# Ranking substitutions in a nanobody against Ferredoxin V

The target is the Ferredoxin V protein from Pseudomonadota.

Target sequence: MPNITFSSPKMKKDLTVYAAAGDRKTILGVAQDHQVAIDCECQKGECGSCTVEVIHIGNKPPMGVHVTEKEKLTLLTSGKLKLKDFEELELLDLAPRYRLACQYMLLDEDIVVKF

Starting nanobody, numbered sequentially along the chain: QVQLQESGGGLVQPGGSLRLSCAASGFTISNHGMYWVRQAPEKGLEWVSTIKWRDGTTFYKDSVKGRFTVSRDNAKNTLYLQMNSLKPEDAAQYYCAKPSGYEIPPGLTLAEGAYRGQGTQVTVSS

In silico complex, binder last:
Amino acid sequence: MPNITFSSPKMKKDLTVYAAAGDRKTILGVAQDHQVAIDCECQKGECGSCTVEVIHIGNKPPMGVHVTEKEKLTLLTSGKLKLKDFEELELLDLAPRYRLACQYMLLDEDIVVKF
Amino acid sequence: QVQLQESGGGLVQPGGSLRLSCAASGFTISNHGMYWVRQAPEKGLEWVSTIKWRDGTTFYKDSVKGRFTVSRDNAKNTLYLQMNSLKPEDAAQYYCAKPSGYEIPPGLTLAEGAYRGQGTQVTVSS
Repeated sequence: MPNITFSSPKMKKDLTVYAAAGDRKTILGVAQDHQVAIDCECQKGECGSCTVEVIHIGNKPPMGVHVTEKEKLTLLTSGKLKLKDFEELELLDLAPRYRLACQYMLLDEDIVVKF
Repeated sequence: QVQLQESGGGLVQPGGSLRLSCAASGFTISNHGMYWVRQAPEKGLEWVSTIKWRDGTTFYKDSVKGRFTVSRDNAKNTLYLQMNSLKPEDAAQYYCAKPSGYEIPPGLTLAEGAYRGQGTQVTVSS
């Protein structure tokens, strides 16, 4: 069961939740279920308004890093990541720090989401 | 506590071979990408080789490709660098490195985002 901690200057304190078992959910979906206000205008991965930092914690390694070409383009256009960042991620076997909350499907991992 | 201990350096003649070892403790090396970096006097850290954790895919700096081989022994929690056909330009302090987390912030360098040990010296002299 993934643990998700939402953290933002807009919140009085951090909120840690378990992702619901059963249906697959995005970070945005879990945030909405728990009244965590993450901005998201399009929910299609095209606008970048739902960009969040994702930090994997503990000894659970990421189950995988999947960023579609559409999400990559949106992150590049927003200026949060640069092309060299994606090149370095491949060389260093690392995950991107910024993701679109509406496109991030939750896996069996523990994360902190900052917005 | 994450600890990395490099060994196997030494003095060799050009064309010689060395095998570097990196004993890891406090984490499981198969759960992280692992890399070798090196530093010659008055130079910055230079990436040499990476082994990816999921599939074991390896990457090499162009100048060492075909001469160096990175590998790991998961049962011994140890990373290796086999160095063949050594050249004077390969002389450096060699470090193994583990990223501090699973993400890299924009703008972070190899030195800023990694644990590494004390290193092992490789000297190549005619």

All structures and outcomes here are computed predictions, and none comes from an experiment.

## p.Tyr102Ile

After p.Tyr102Ile in CDR3, the binder is predicted to lose affinity relative to the starting design. The binder's Tyr102 rests against the target's His56, Pro61 and Pro62, and its backbone hydrogen-bonds to that of target Ala95.

The isoleucine variant yields no reliable bound structure. A flat ring probably suits these histidine and proline rings better than a short, branched side chain does. Tyr102 stays.

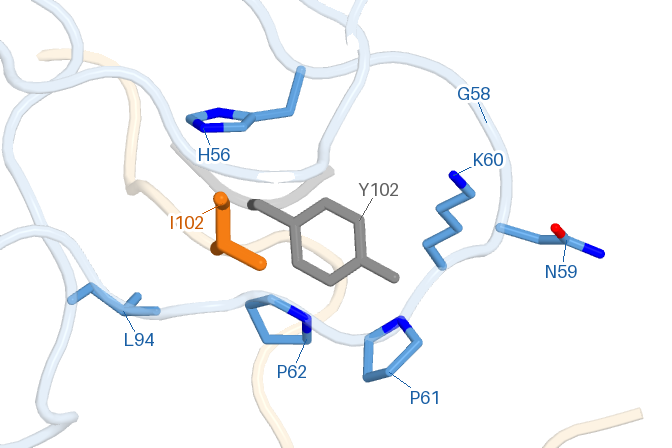
The p.Tyr102Ile site, with the old side chain in gray, the new one in orange and target residues, including His56, Pro61 and Pro62, in blue. These views use one predicted model apiece and draw its polar contacts as dashes; the text follows the consensus of the predictions, so the two can differ.

## p.Glu103Val

Here's the takeaway for p.Glu103Val in CDR3: predicted binding deteriorates. The binder's Glu103 hydrogen-bonds to both the backbone and the side chain of target His56, while touching the target's Ile55, Ala95, Pro96 and Arg97.

Valine's side chain cannot form hydrogen bonds, which may contribute, although this variant cannot be placed on the target with confidence. The starting design remains the best design so far.

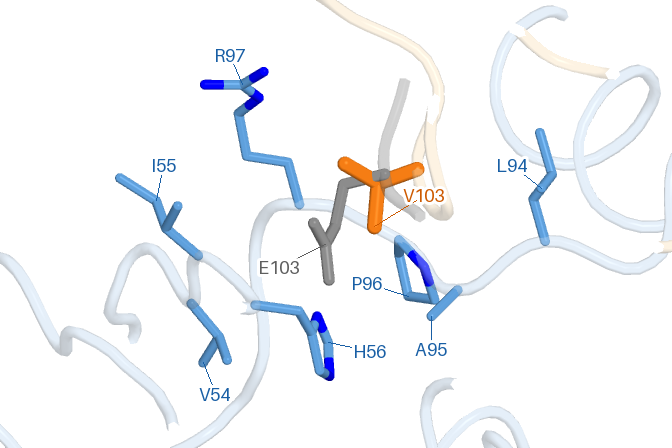
The p.Glu103Val site beside target Ile55, His56 and Arg97.

## p.Ile104Tyr

Introduced into CDR3, p.Ile104Tyr gives a predicted affinity that is greatly improved. Isoleucine touches the target's Leu89 and Leu94 and pairs with the backbone of Ala95. Tyrosine keeps these contacts and extends along the target helix to Asp85, Glu88 and Leu92, adding hydrogen bonds to Glu88 and, backbone to backbone, Arg97.

A large ring with a polar tip seems well matched to leucines bordered by acidic residues. Elsewhere, binder Tyr35 gains a hydrogen bond to the backbone of target Leu92. This variant becomes the best design so far.

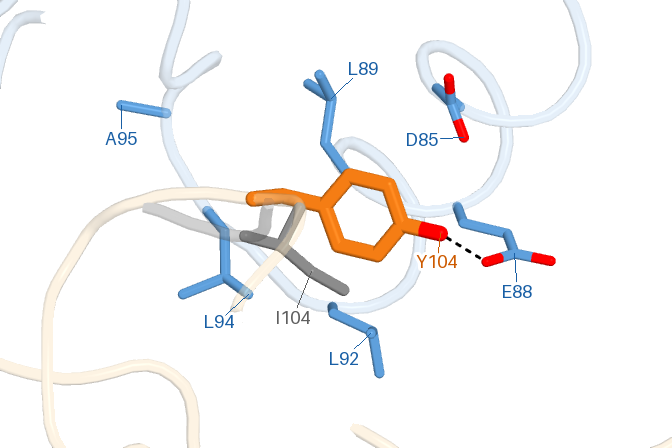
The p.Ile104Tyr site with target Asp85, Glu88, Leu89, Leu92 and Leu94.

## p.Glu103Tyr

After p.Glu103Tyr, the binder is expected to show lower affinity than the best design so far. Tyrosine preserves the hydrogen bonds to target His56, but gives up glutamate's close fit against the target's Val54 and His56, touching Pro62 and Ala95 instead.

Binder Tyr35 also loses its hydrogen bond, and binder Trp53 and Phe59 part from target Pro62 and Leu91, respectively. The bulkier residue may shift the wider interface. Glu103 is retained.

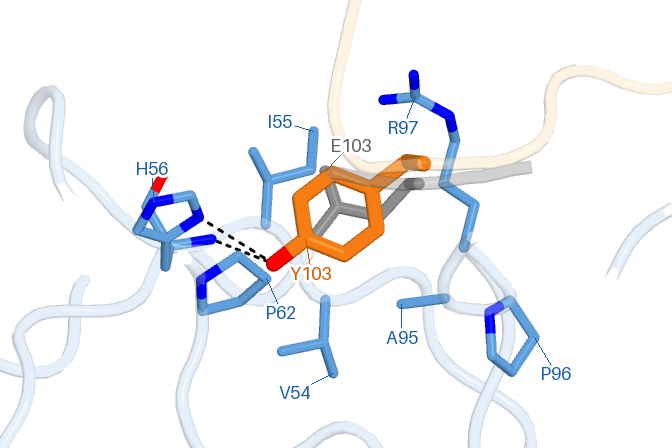
The p.Glu103Tyr site among target Val54, His56, Pro62 and Arg97.

## p.Phe59Lys

The takeaway for p.Phe59Lys in CDR2 is that modelled binding holds steady. The binder's Phe59 lies against target Glu90 and Leu91, whereas lysine only grazes Glu90.

Meanwhile, binder Lys52 gains packing and a hydrogen bond to the backbone of target Glu90, perhaps making up for the missing ring. The substitution is not carried forward.

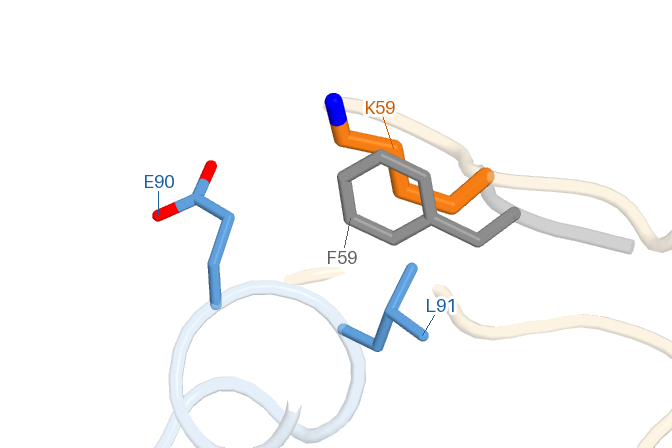
The p.Phe59Lys site next to target Glu90 and Leu91.

## p.Arg54Val

Placed in CDR2, p.Arg54Val compromises the computed affinity. The binder's Arg54 donates a hydrogen bond to the backbone of target Pro62 and leans on Met63. Valine does neither and makes only marginal contact with target Asp93.

Engaging this target loop probably takes a long side chain with a hydrogen-bond donor. Arg54 stays.

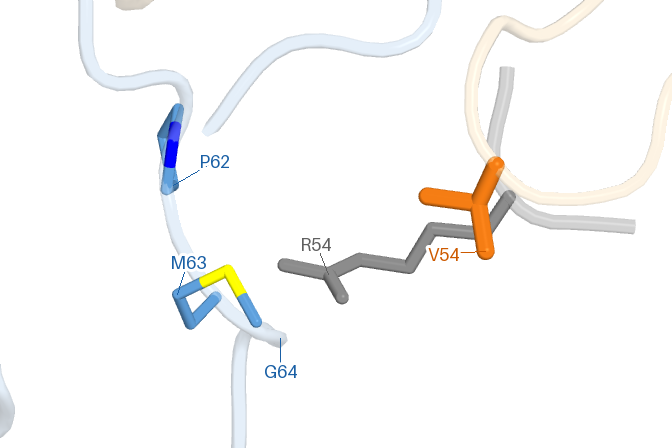
The p.Arg54Val site by target Pro62, Met63 and Gly64.

## p.Tyr104Leu

After p.Tyr104Leu, the binder shows a predicted loss in affinity relative to the best design so far. Leucine still meets the target's Leu89 and Leu94, but no longer reaches Asp85, Glu88 or Leu92. The hydrogen bonds to target Glu88, Ala95 and Arg97 also disappear.

Leucine covers much the same patch as the original isoleucine, suggesting that hydrophobic contact there supplies only part of what tyrosine offers. Tyr104 is kept.

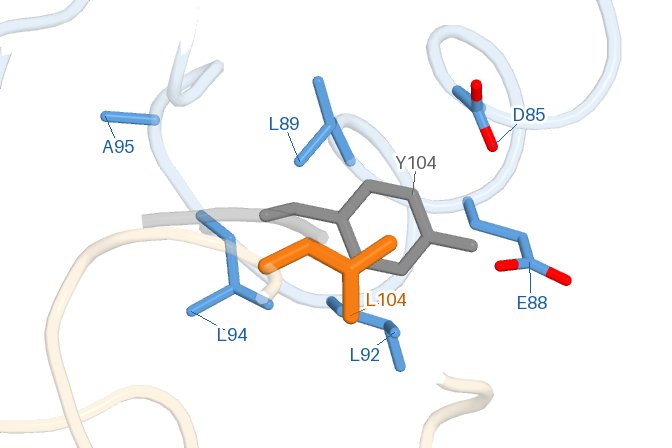
The p.Tyr104Leu site facing target Glu88, Leu89 and Leu94.

## p.Tyr35Ile

Here's the takeaway for p.Tyr35Ile in CDR1: predicted binding is about the same. Isoleucine maintains tyrosine's contact with target Leu92 but cannot reproduce the hydrogen bond to its backbone. Binder Tyr104 also loses its bond to target Glu88.

In return, binder Pro106 meets target Leu81 and Tyr98, and the backbone of binder Gly107 bonds to target Asp85. These changes plausibly cancel, and Tyr35 remains.

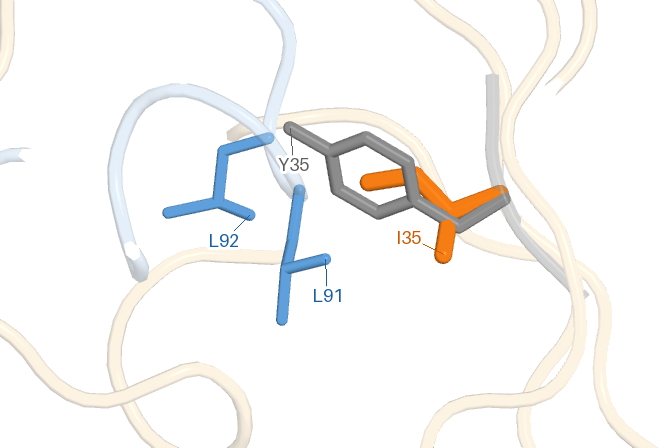
The p.Tyr35Ile site near target Leu91 and Leu92, with the old binder superimposed on the new pose.

## p.Pro105Glu

Introduced into CDR3, p.Pro105Glu gives an improved modelled affinity. Proline holds target Arg97 through a backbone hydrogen bond, while glutamate lies along that arginine and forms a salt bridge with it. The neighboring binder Pro106 settles against the target's Leu81, Asp85 and Tyr98.

The benefit could come from charge pairing, added packing or release of proline's backbone constraint. Glu105 joins Tyr104 in the best design so far.

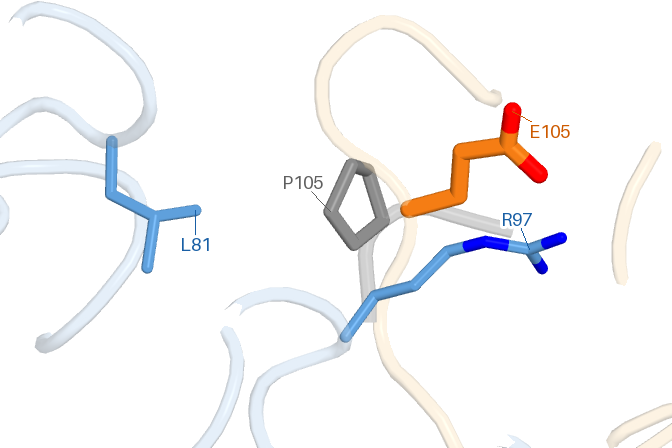
The p.Pro105Glu site with target Leu81 and Arg97.

## p.Glu103Tyr alongside Glu105

After p.Glu103Tyr in this newer background, the binder is predicted to suffer a large loss in affinity. Tyrosine still bonds to the backbone of target His56, but loses glutamate's bond to the histidine side chain and its contacts with target Val54 and Ile55.

Binder Tyr102 trades target His56 for Asn59 and Lys60, and binder Tyr35 again loses its hydrogen bond. The poorer fit around target His56 may explain the steeper penalty this time. Glu103 stays.

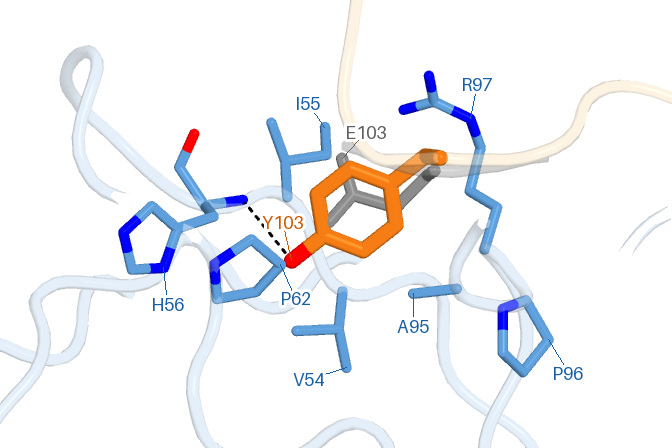
The p.Glu103Tyr site with target Val54, Ile55, His56 and Ala95.

## p.Phe59Arg

For p.Phe59Arg, the takeaway is that computed binding holds steady. Arginine keeps phenylalanine's contact with target Leu91 and forms a salt bridge with Glu90, which also gains contacts from binder Lys52.

An exposed salt bridge often barely repays the cost of displacing water from its charges, which may be the case here. With lysine also making little difference, this position looks tolerant. Phe59 is retained.

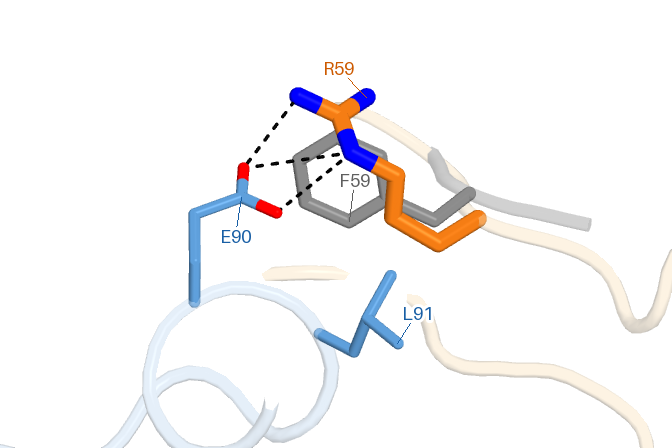
The p.Phe59Arg site beside target Glu90 and Leu91.

## p.Pro99Asp

Built into CDR3, p.Pro99Asp leaves the predicted affinity compromised. Both residues touch target Leu94, but with aspartate, binder Tyr35 and Tyr104 lose their hydrogen bonds to the backbones of target Leu92 and Arg97, respectively.

A charge is a poor partner for leucine, and proline's rigidity may also help shape the binder loop. Pro99 stays.

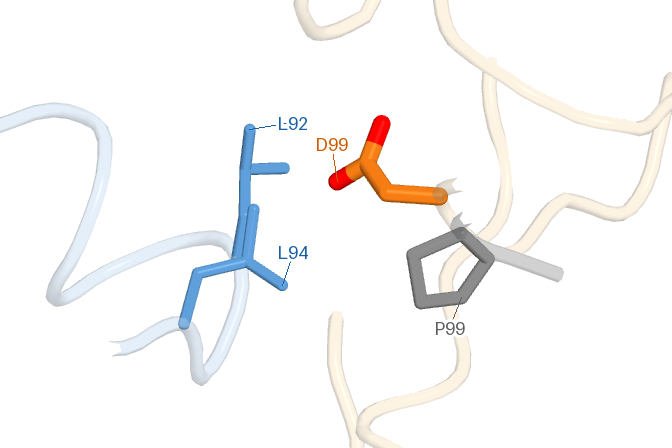
The p.Pro99Asp site near target Leu92 and Leu94.

## p.Glu105Tyr

After p.Glu105Tyr, the binder is expected to gain affinity over the best design so far. Tyrosine stays against target Arg97, though the salt bridge is gone. Elsewhere, the binder's framework residue Trp47 gains contact with target Leu91, and binder Tyr104 loses its hydrogen bond to target Glu88.

A negative charge is evidently not required at binder position 105. Glutamate and tyrosine both offer side-chain contact with the arginine without proline's constraint, and an aromatic ring might add a cation–π attraction. Tyr105 is carried forward.

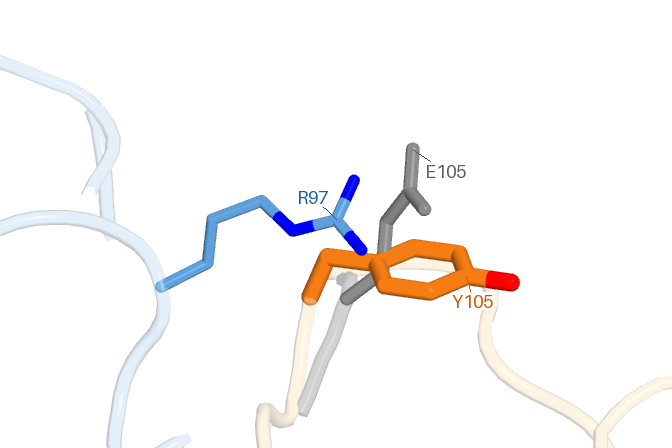
The p.Glu105Tyr site with target Arg97.

## p.Glu103Thr

Here's the takeaway for p.Glu103Thr: modelled binding weakens. Threonine keeps the hydrogen bond to the backbone of target His56 and the contact with Arg97. It loses the bond to the histidine side chain, along with packing against target Val54, Ile55 and His56.

Although binder Tyr104 regains its bond to target Glu88, threonine appears too short to stand in for glutamate. Glu103 is kept.

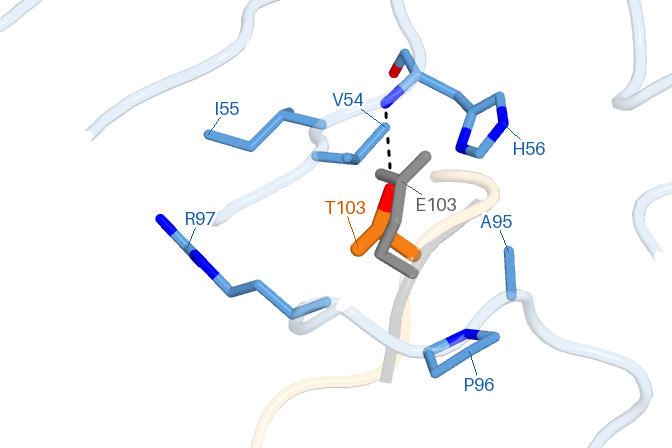
The p.Glu103Thr site among target Val54, Ile55, His56 and Arg97.

## p.Tyr104Val

Introduced into the binder, p.Tyr104Val gives a predicted affinity that is severely compromised. In the best design so far, Tyr104 spans the target's Asp85, Glu88, Leu89 and Leu94, hydrogen-bonds to Asp85, and pairs with the backbones of Ala95 and Arg97.

No dependable complex emerges for valine, so its contacts are unknown. It is probably too small to cover this surface, and it lacks the hydroxyl. Tyr104 remains.

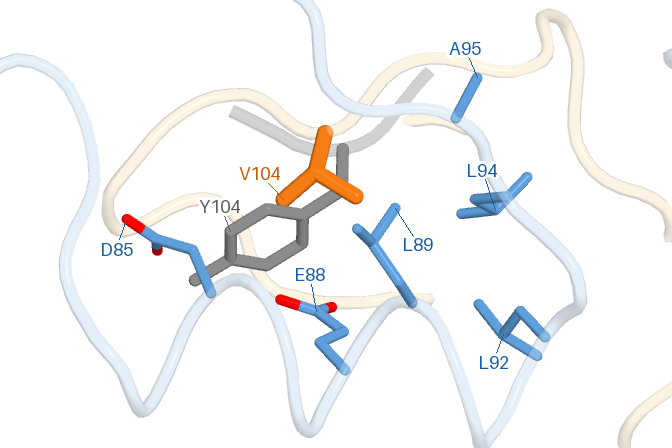
The p.Tyr104Val site facing target Asp85, Glu88, Leu89 and Leu94.

## p.Gly101Ser

After p.Gly101Ser in CDR3, the binder's predicted affinity is on a par with that of the best design so far. Glycine only skims target Leu94, and serine merely brushes target Leu94 and Arg97.

Neither residue seems close enough to contribute much, and Gly101 stays.

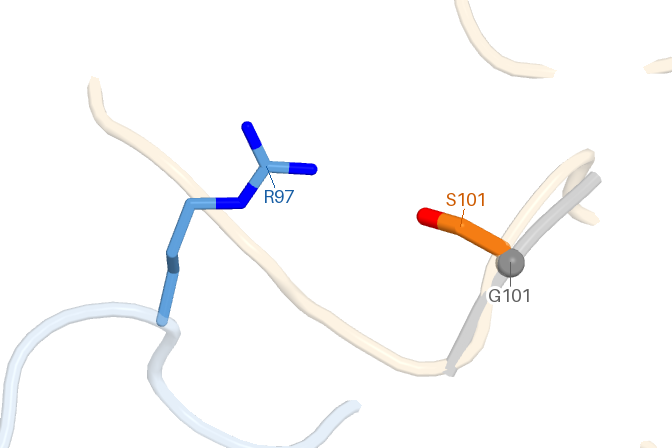
The p.Gly101Ser site near target Arg97.

## The resulting design and what the target wants

The best design overall carries p.Ile104Tyr and p.Pro105Tyr. Its predicted binding is far better than that of the start, and its interface is modelled with moderate confidence.

Final sequence: QVQLQESGGGLVQPGGSLRLSCAASGFTISNHGMYWVRQAPEKGLEWVSTIKWRDGTTFYKDSVKGRFTVSRDNAKNTLYLQMNSLKPEDAAQYYCAKPSGYEYYPGLTLAEGAYRGQGTQVTVSS

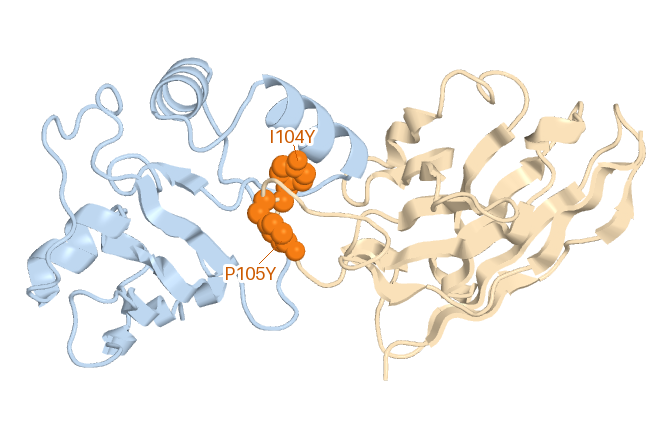
The whole final complex, with the target in pale blue, the binder in pale orange and the side chains that differ from the start as orange spheres.

The predictions favor an interface carried by binder positions 102 to 105. Position 102 suits a ring against the target's His56, Pro61 and Pro62. Position 103 prefers glutamate, which fits along the target strand and bonds to His56. Tyrosine at 104 covers the leucines and acidic residues of the target helix, while tyrosine at 105, or less effectively glutamate, lies against target Arg97.

In support, the predictions favor keeping binder Pro99 beside target Leu94, and arginine over valine at binder position 54. Binder positions 35, 59 and 101 tolerate the substitutions tried without benefiting from them. The changes to avoid are aliphatic side chains at 102 or 104, shorter or bulkier replacements for Glu103, and aspartate at 99.